# Refining an antibody Fv against a DUF4156 protein

The target was a DUF4156 domain-containing protein from Ignatzschineria, possibly a single domain of it. The modelled site combined several strands, their neighbouring loops and the positively charged N-terminal segment.

Target sequence: MTKRLLFLSALASVVIMGCATQEAEWRVGHASRSEAIVEIYAEGVEGFKKIVTAPDTEADEEANKICQGWGMKGARLIDQRVDKSTKKENAPLVTVDYVKKYQCLE

Starting antibody: VH: EVKLEESGGGLVQPGGSMKLSCAASGFNLALIAMDWVRQSPEKGLEWVAEIERKFSGYAIHYAESVKGRFTVSRDDSKSSVYLQMNSLRAEDTGIYYCSGIDLDYWGQGTLVTVSA VL: QVVLTQSPGIMSASPGEKVTITCSASSSVDDMYWFQQKPGTSPKLWIYSTSDLASGVPARFRGSGSGTSYSLTISRMEAEDAATYYCQQDDSLPPTFGGGTKLEIK

Predicted starting complex, target first:
Amino acid sequence: MTKRLLFLSALASVVIMGCATQEAEWRVGHASRSEAIVEIYAEGVEGFKKIVTAPDTEADEEANKICQGWGMKGARLIDQRVDKSTKKENAPLVTVDYVKKYQCLE
Amino acid sequence: EVKLEESGGGLVQPGGSMKLSCAASGFNLALIAMDWVRQSPEKGLEWVAEIERKFSGYAIHYAESVKGRFTVSRDDSKSSVYLQMNSLRAEDTGIYYCSGIDLDYWGQGTLVTVSA
Amino acid sequence: QVVLTQSPGIMSASPGEKVTITCSASSSVDDMYWFQQKPGTSPKLWIYSTSDLASGVPARFRGSGSGTSYSLTISRMEAEDAATYYCQQDDSLPPTFGGGTKLEIK
Repeated sequence: MTKRLLFLSALASVVIMGCATQEAEWRVGHASRSEAIVEIYAEGVEGFKKIVTAPDTEADEEANKICQGWGMKGARLIDQRVDKSTKKENAPLVTVDYVKKYQCLE
Repeated sequence: EVKLEESGGGLVQPGGSMKLSCAASGFNLALIAMDWVRQSPEKGLEWVAEIERKFSGYAIHYAESVKGRFTVSRDDSKSSVYLQMNSLRAEDTGIYYCSGIDLDYWGQGTLVTVSA
Repeated sequence: QVVLTQSPGIMSASPGEKVTITCSASSSVDDMYWFQQKPGTSPKLWIYSTSDLASGVPARFRGSGSGTSYSLTISRMEAEDAATYYCQQDDSLPPTFGGGTKLEIK
């Protein structure tokens, strides 16, 4: 699947987790300069091996970078949520998004 | 229950057009990428097209064999995915599955027969 | 694009026999996926990430391989294992399937 193109080639981060599956990197999901809002997310699939996100500080750094690129001081985390494609217990595989919502500081 | 249901298949002459629909229920379609996969006795399973979800910018990809002739689209508010097929050829004959392939979600398939 | 060549195209096996199906990639890929399909039904994920069994898959199945050479093995054939097996890669766009191996019970 096209998601494999974002796989970090031979990077120690996959090996460091002690399991060669499901390290979830932080990515930009939504960014709006007019709202001064940045959402950073990490994606996984429940029903496979355990999802382990990259360190939260990497999400903070990505949000700060975006806000600073817009000429603002940085980003402050204002909300976190977990979005799942279904809540049904017997679905064998479910997409999970760990979402961090940031507000840019003026 | 997670469910995908394809419709719109049938018999069509070479050069003709057809639009397939895929209805999703039991999950939030907006959170997953969707694929069309076809199958024939001669070629087995063949990936046809993918449309990514909103977080991935709705990126669209096609197999080289269908590029320029097929158009995939999605309407998350209707929990649906579509495949518009134009300039159909005999080699396009097969069962067309709508799939959230990363999650092993498959419909039952709809048969498309391209025959003079 | 990556071409996957499965071998054999068709084979028969008696109950209790060891079965090996191979999948050769035209260029190196990081992982291989396997799907099982029985007549009149949709494909089902059988093996993911080269060697991990999908939920409900009997322990007699094993996946292995790396680079350009991958295999699916059944340690002891059972009648219910008669099906067509497809390998799939999604390491490079576009995702591609092997041509399938039809496994029949004697």

All structures and binding effects were computed, not measured. Numbering runs sequentially along each chain. Antibody residues are marked HC (heavy chain) or LC (light chain), and unmarked residues belong to the target. Each design was built on the current lead, initially the starting antibody.

## 1. LC D90G

Introducing LC D90G was predicted to weaken binding greatly. LC Asp90, in CDR-L3, had rested against target Met1 and Arg4, and the variant could not be placed reliably. Glycine probably removed useful contact surface and may have loosened the loop.

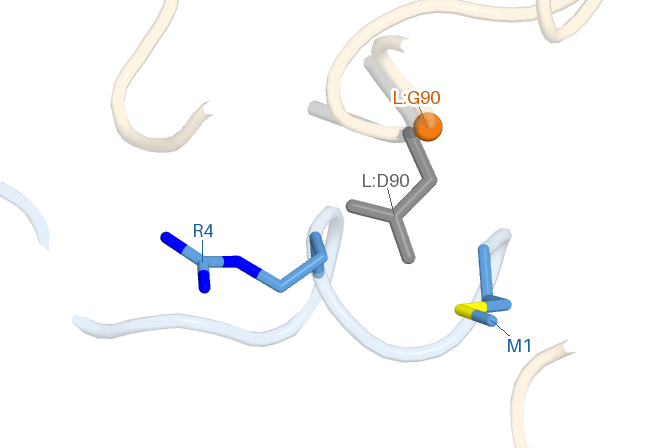
LC D90G overlaid on the lead's pose near Met1 and Arg4, with the old side chain gray, the new residue orange and target residues blue. Dashes in these pictures mark polar contacts in a single prediction; a bond that most other predictions lack is treated as absent in the text.

## 2. HC Y105F

Judged against the current lead, HC Y105F conferred much poorer predicted binding. HC Tyr105, in CDR-H3, had hydrogen-bonded to the backbone of target Leu93. No dependable pose emerged, but phenylalanine lacks only the hydroxyl, which suggests that this bond mattered.

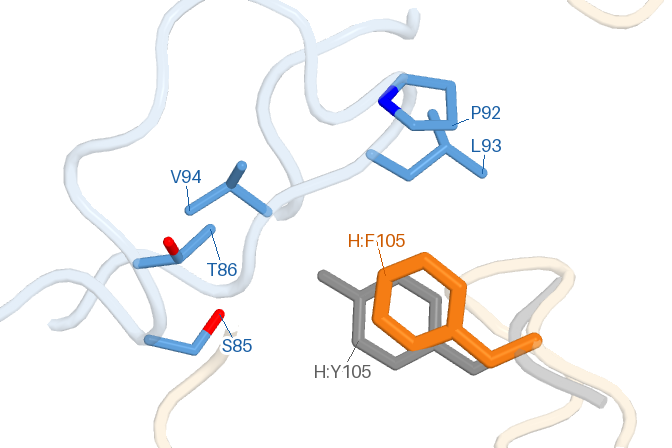
HC Y105F overlaid on the lead's pose near target Pro92, Leu93 and Val94.

## 3. HC R53Y

In the HC R53Y variant, modelled recognition of the target was far poorer. HC Arg53, in CDR-H2, had formed salt bridges with Glu43 and Asp97. The variant's placement was uncertain, plausibly because neutral tyrosine could not balance these two carboxylates.

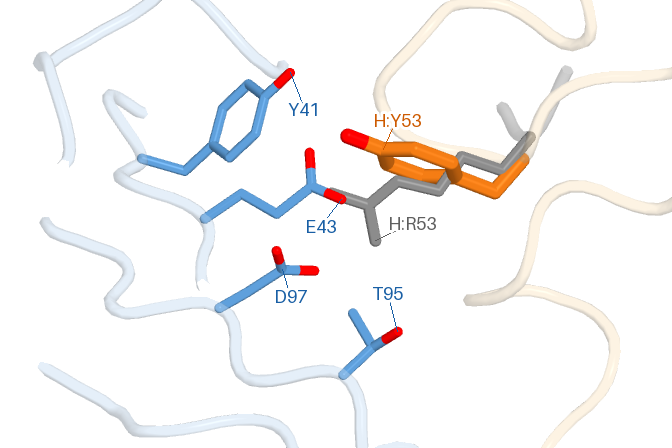
HC R53Y overlaid on the lead's pose near Tyr41, Glu43 and Asp97.

## 4. HC E50L + HC I101Y + HC L103Y + LC L93F

The predicted change in binding for these four mutations was a large decrease. HC Glu50 had paired with Lys3, and HC Leu103 had nestled against target Val45 and Leu93. HC Ile101 and LC Leu93 had only grazed Met1 and Thr2, respectively. Losing a salt bridge or crowding the interface with aromatic rings could have been responsible, but the complex was too uncertain to interpret.

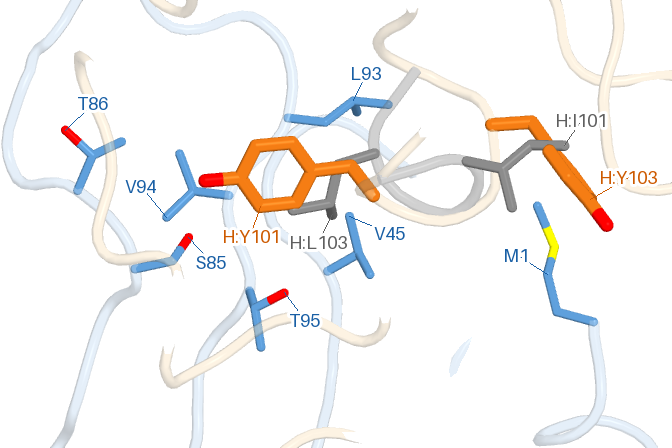
HC I101Y + HC L103Y overlaid on the lead's pose near target Met1, Val45 and Leu93.

## 5. HC S56H

For HC S56H, predicted affinity rose relative to the current lead. HC Ser56, in CDR-H2, had scarcely reached Tyr41, whereas histidine hydrogen-bonded to both Tyr41 and Glu43. The reach of this larger polar side chain apparently outweighed a lost contact between LC Leu45 and Phe48. This design became the current lead.

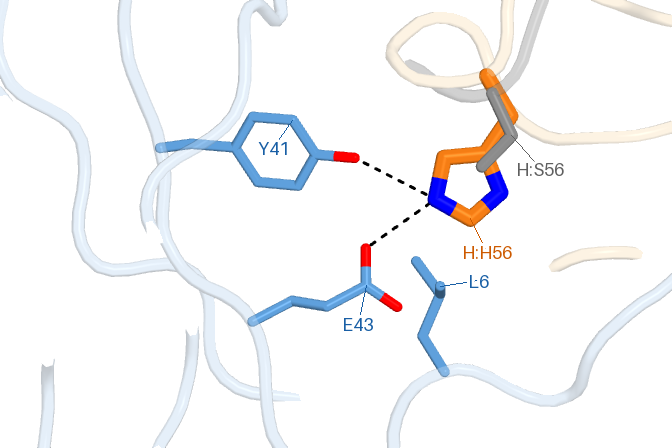
HC S56H with Tyr41 and Glu43.

## 6. HC L31I + HC F55V + HC L103I + LC Y48Q

Introducing these mutations was predicted to weaken binding severely. HC Leu31 had lain along Asp83, Lys84 and Ser85, and HC Phe55 against Gly29, Tyr41 and Asp97. HC Leu103 had met target Val45 and Leu93, while framework LC Tyr48 had met target Phe48. No trustworthy pose resulted. Removing two rings and altering the branching of two leucines may have spoiled the fit, although no single cause was isolated.

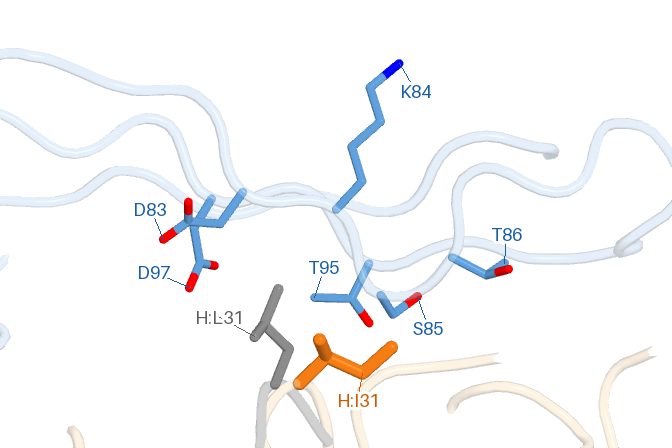
HC L31I overlaid on the lead's pose near Asp83, Lys84 and Ser85.

## 7. HC F27V

Judged against the current lead, HC F27V conferred improved predicted binding. HC Phe27, in CDR-H1, had only brushed Ser85 and Thr86, whereas valine settled against Ser85. The antibody also shifted, bringing HC Val2 against Thr86 and giving HC Asp35 and HC Glu50 salt bridges to Arg4. The smaller hydrophobic side chain may have allowed this repositioning. The mutation was carried forward with HC S56H.

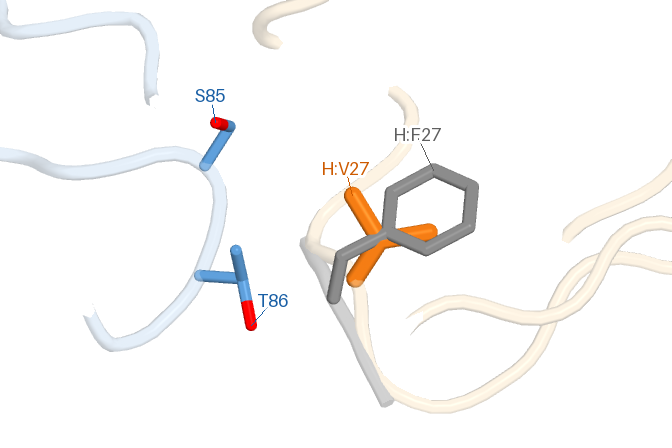
HC F27V with Ser85 and Thr86.

## 8. HC E52K

In the HC E52K variant, computed recognition was much poorer. Both residues at this CDR-H2 position made only marginal contact with Arg4, so contacts alone did not explain the loss. Reversing the charge near the basic N-terminal segment may have introduced repulsion.

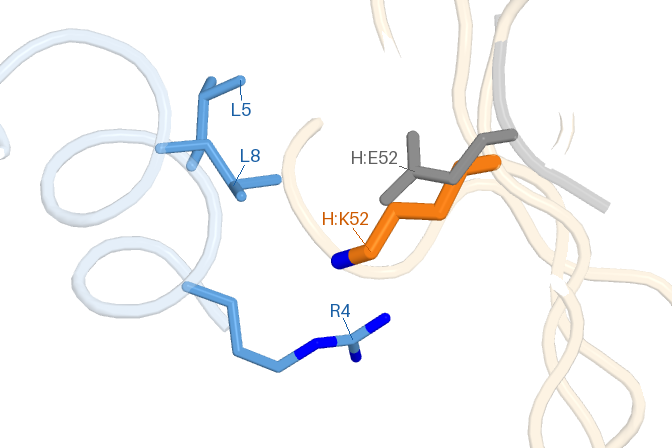
HC E52K with Arg4, Leu5 and Leu8.

## 9. HC F55I + HC D102M + HC Y105F + LC L93M

The computed effect of this combination was a steep decrease in binding. HC Ile55 retained contact with Tyr41 but lost Gly29 and Asp97. HC D102M exchanged a salt bridge to Arg4 for nonpolar contacts with target Phe48 and Leu93. HC Y105F lost both the Ala91 contact and the hydrogen bond to target Leu93, while LC position 93 had no consistent partner before or after.

The antibody moved, gaining contacts with Arg4, Pro92 and Leu93 but separating HC Ile32 from Ser85 and HC Leu103 from Val45, and breaking the bond from HC His56 to Tyr41. The new packing apparently could not repay these combined losses.

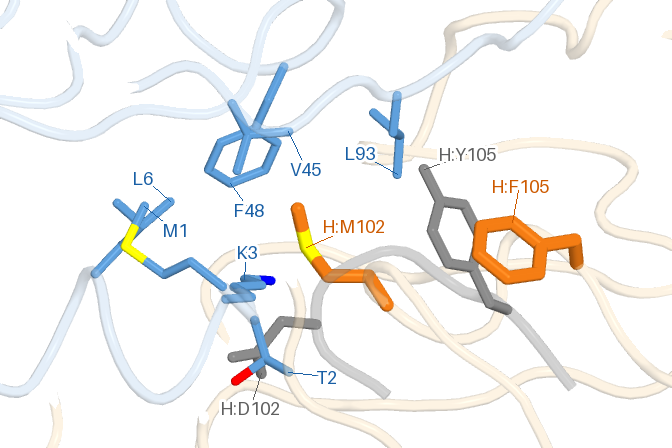
HC D102M + HC Y105F with target Val45, Phe48 and Leu93.

## 10. HC I101V

For HC I101V, predicted affinity fell far below that of the current lead. The CDR-H3 isoleucine had skimmed Arg4, whereas valine skimmed target Leu93 in an altered pose. HC Asp104 gained contact with Pro92, and LC Leu93 with Met1, but HC Leu103 left Val45. Isoleucine may therefore have supported the loop's position despite making little contact itself.

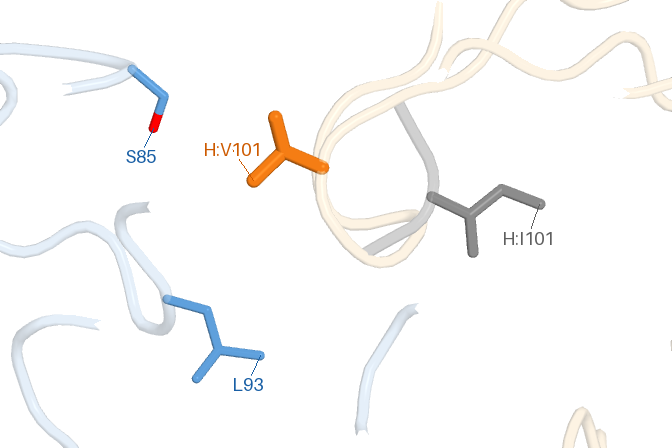
HC I101V near target Ser85 and Leu93, with the lead overlaid on the new pose.

## 11. LC D91Y

Introducing LC D91Y was predicted to weaken binding. Neither aspartate nor tyrosine at this CDR-L3 position touched the target consistently, so the contacts offered no explanation.

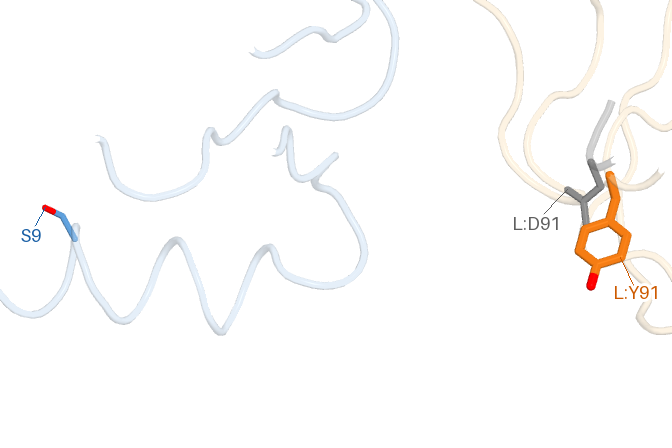
LC D91Y with Ser9.

## 12. HC V27N

Compared with the current lead, HC V27N conferred greatly diminished predicted binding. HC Val27 had rested against Ser85, and the variant found no convincing orientation. Asparagine is similar in size but polar, suggesting that this position needed hydrophobic character as well as compactness.

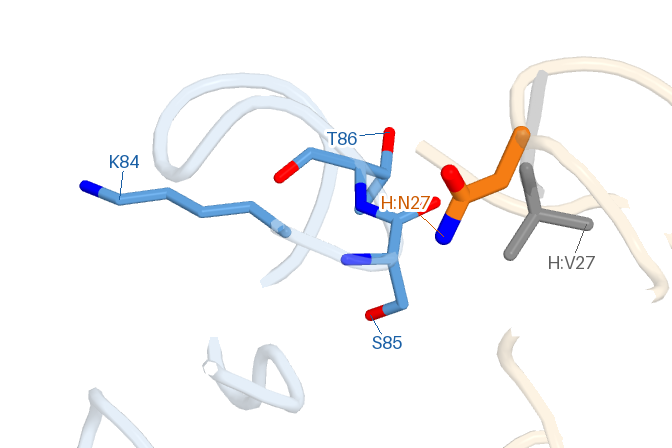
HC V27N overlaid on the lead's pose near Lys84, Ser85 and Thr86.

## 13. HC E52D + HC Y58I + HC I101A + HC L103F

In this variant, modelled recognition was far poorer. HC Glu52 and HC Ile101 had lightly touched Arg4, HC Tyr58 had lacked a regular partner, and HC Leu103 had fitted against target Val45 and Leu93. The new geometry remained unresolved. Shrinking one CDR-H3 side chain while enlarging another may have distorted the loop, but the CDR-H2 mutations could also have contributed.

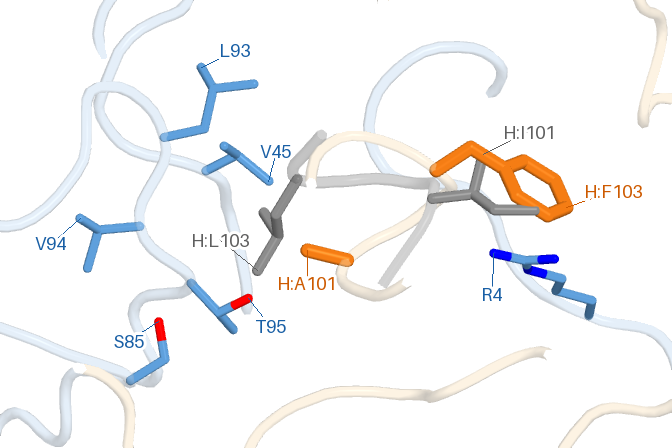
HC L103F + HC I101A overlaid on the lead's pose near target Arg4, Val45 and Leu93.

## 14. HC E52L + HC R53N + LC Y33D + LC D91M

The predicted change in binding for this set was a large decrease. HC Arg53 had bridged Glu43 and Asp97, HC Glu52 had grazed Arg4, and neither LC residue had held a persistent contact. Losing the positive charge was a plausible cause, consistent with design 3, but it was not isolated and the variant could not be positioned reliably.

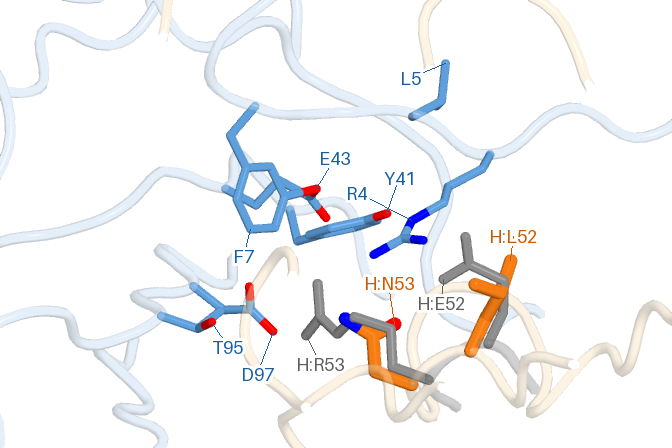
HC R53N + HC E52L overlaid on the lead's pose near Arg4, Glu43 and Asp97.

## 15. HC G26F + HC A33L + HC R53K + LC D90L

For this variant, predicted affinity rose relative to the current lead. In CDR-H1, HC Phe26 kept the backbone hydrogen bond to Thr86, and HC Leu33 reached Arg4 where alanine had lacked a stable contact. HC Lys53 preserved the salt bridges to Glu43 and Asp97. LC Leu90 lay against Arg4 and Phe7, whereas aspartate had only brushed Arg4.

Elsewhere, HC Val2 gained packing and a backbone hydrogen bond with target Asn90, and HC Leu103 reached Thr95. Adding nonpolar contact while keeping the charge pairs probably helped, although no mutation could be credited alone. All four were retained.

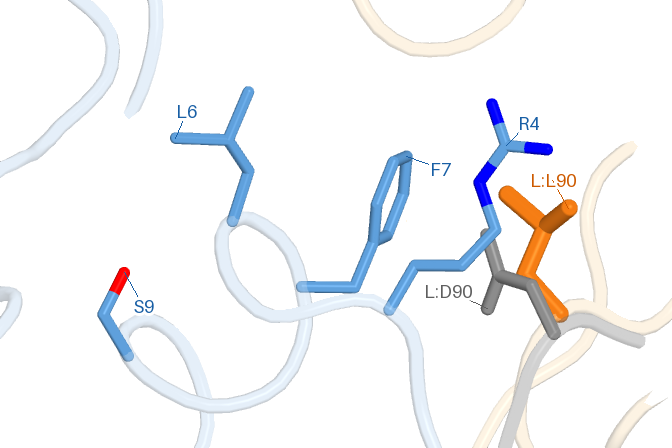
LC D90L with Arg4 and Phe7.

## The resulting antibody and the target's preferences

The best design carried HC G26F + HC F27V + HC A33L + HC R53K + HC S56H + LC D90L. Its predicted binding was far better than that of the starting antibody, and its interface was modelled with moderate confidence.

Final sequence: VH: EVKLEESGGGLVQPGGSMKLSCAASFVNLALILMDWVRQSPEKGLEWVAEIEKKFHGYAIHYAESVKGRFTVSRDDSKSSVYLQMNSLRAEDTGIYYCSGIDLDYWGQGTLVTVSA VL: QVVLTQSPGIMSASPGEKVTITCSASSSVDDMYWFQQKPGTSPKLWIYSTSDLASGVPARFRGSGSGTSYSLTISRMEAEDAATYYCQQLDSLPPTFGGGTKLEIK

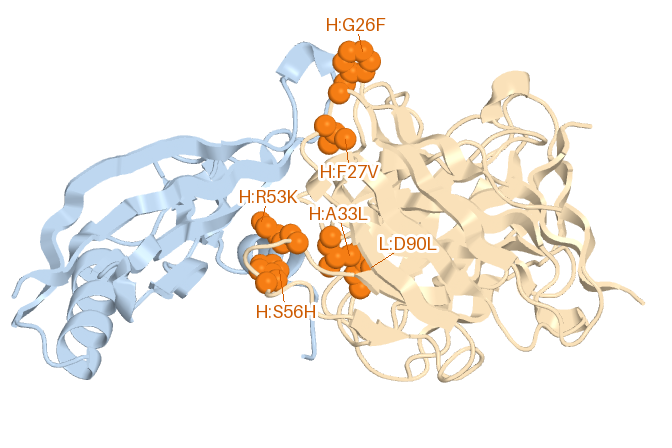
The final complex, with the target pale blue, the antibody pale orange and side chains that differ from the start as orange spheres.

Along the target's strands, the predictions favor a positive charge at HC 53 for Glu43 and Asp97, histidine at HC 56 for Tyr41 and Glu43, and a compact hydrophobic residue at HC 27 beside Ser85. HC Tyr105 supplies a hydroxyl to the backbone of target Leu93. HC Leu31, HC Phe55 and HC Leu103 provide packing and appear worth keeping, although they were changed only in combinations.

At the N-terminal segment, the predictions favor surrounding Arg4 with the carboxylates of HC Asp35, HC Glu50 and HC Asp102, alongside leucines at HC 33 and LC 90. They argue against lysine at HC 52, glycine at LC 90, tyrosine at LC 91 and asparagine at HC 27, and against neutralizing HC 53. Even conservative trimming of HC Ile101 or HC Tyr105 is expected to be costly.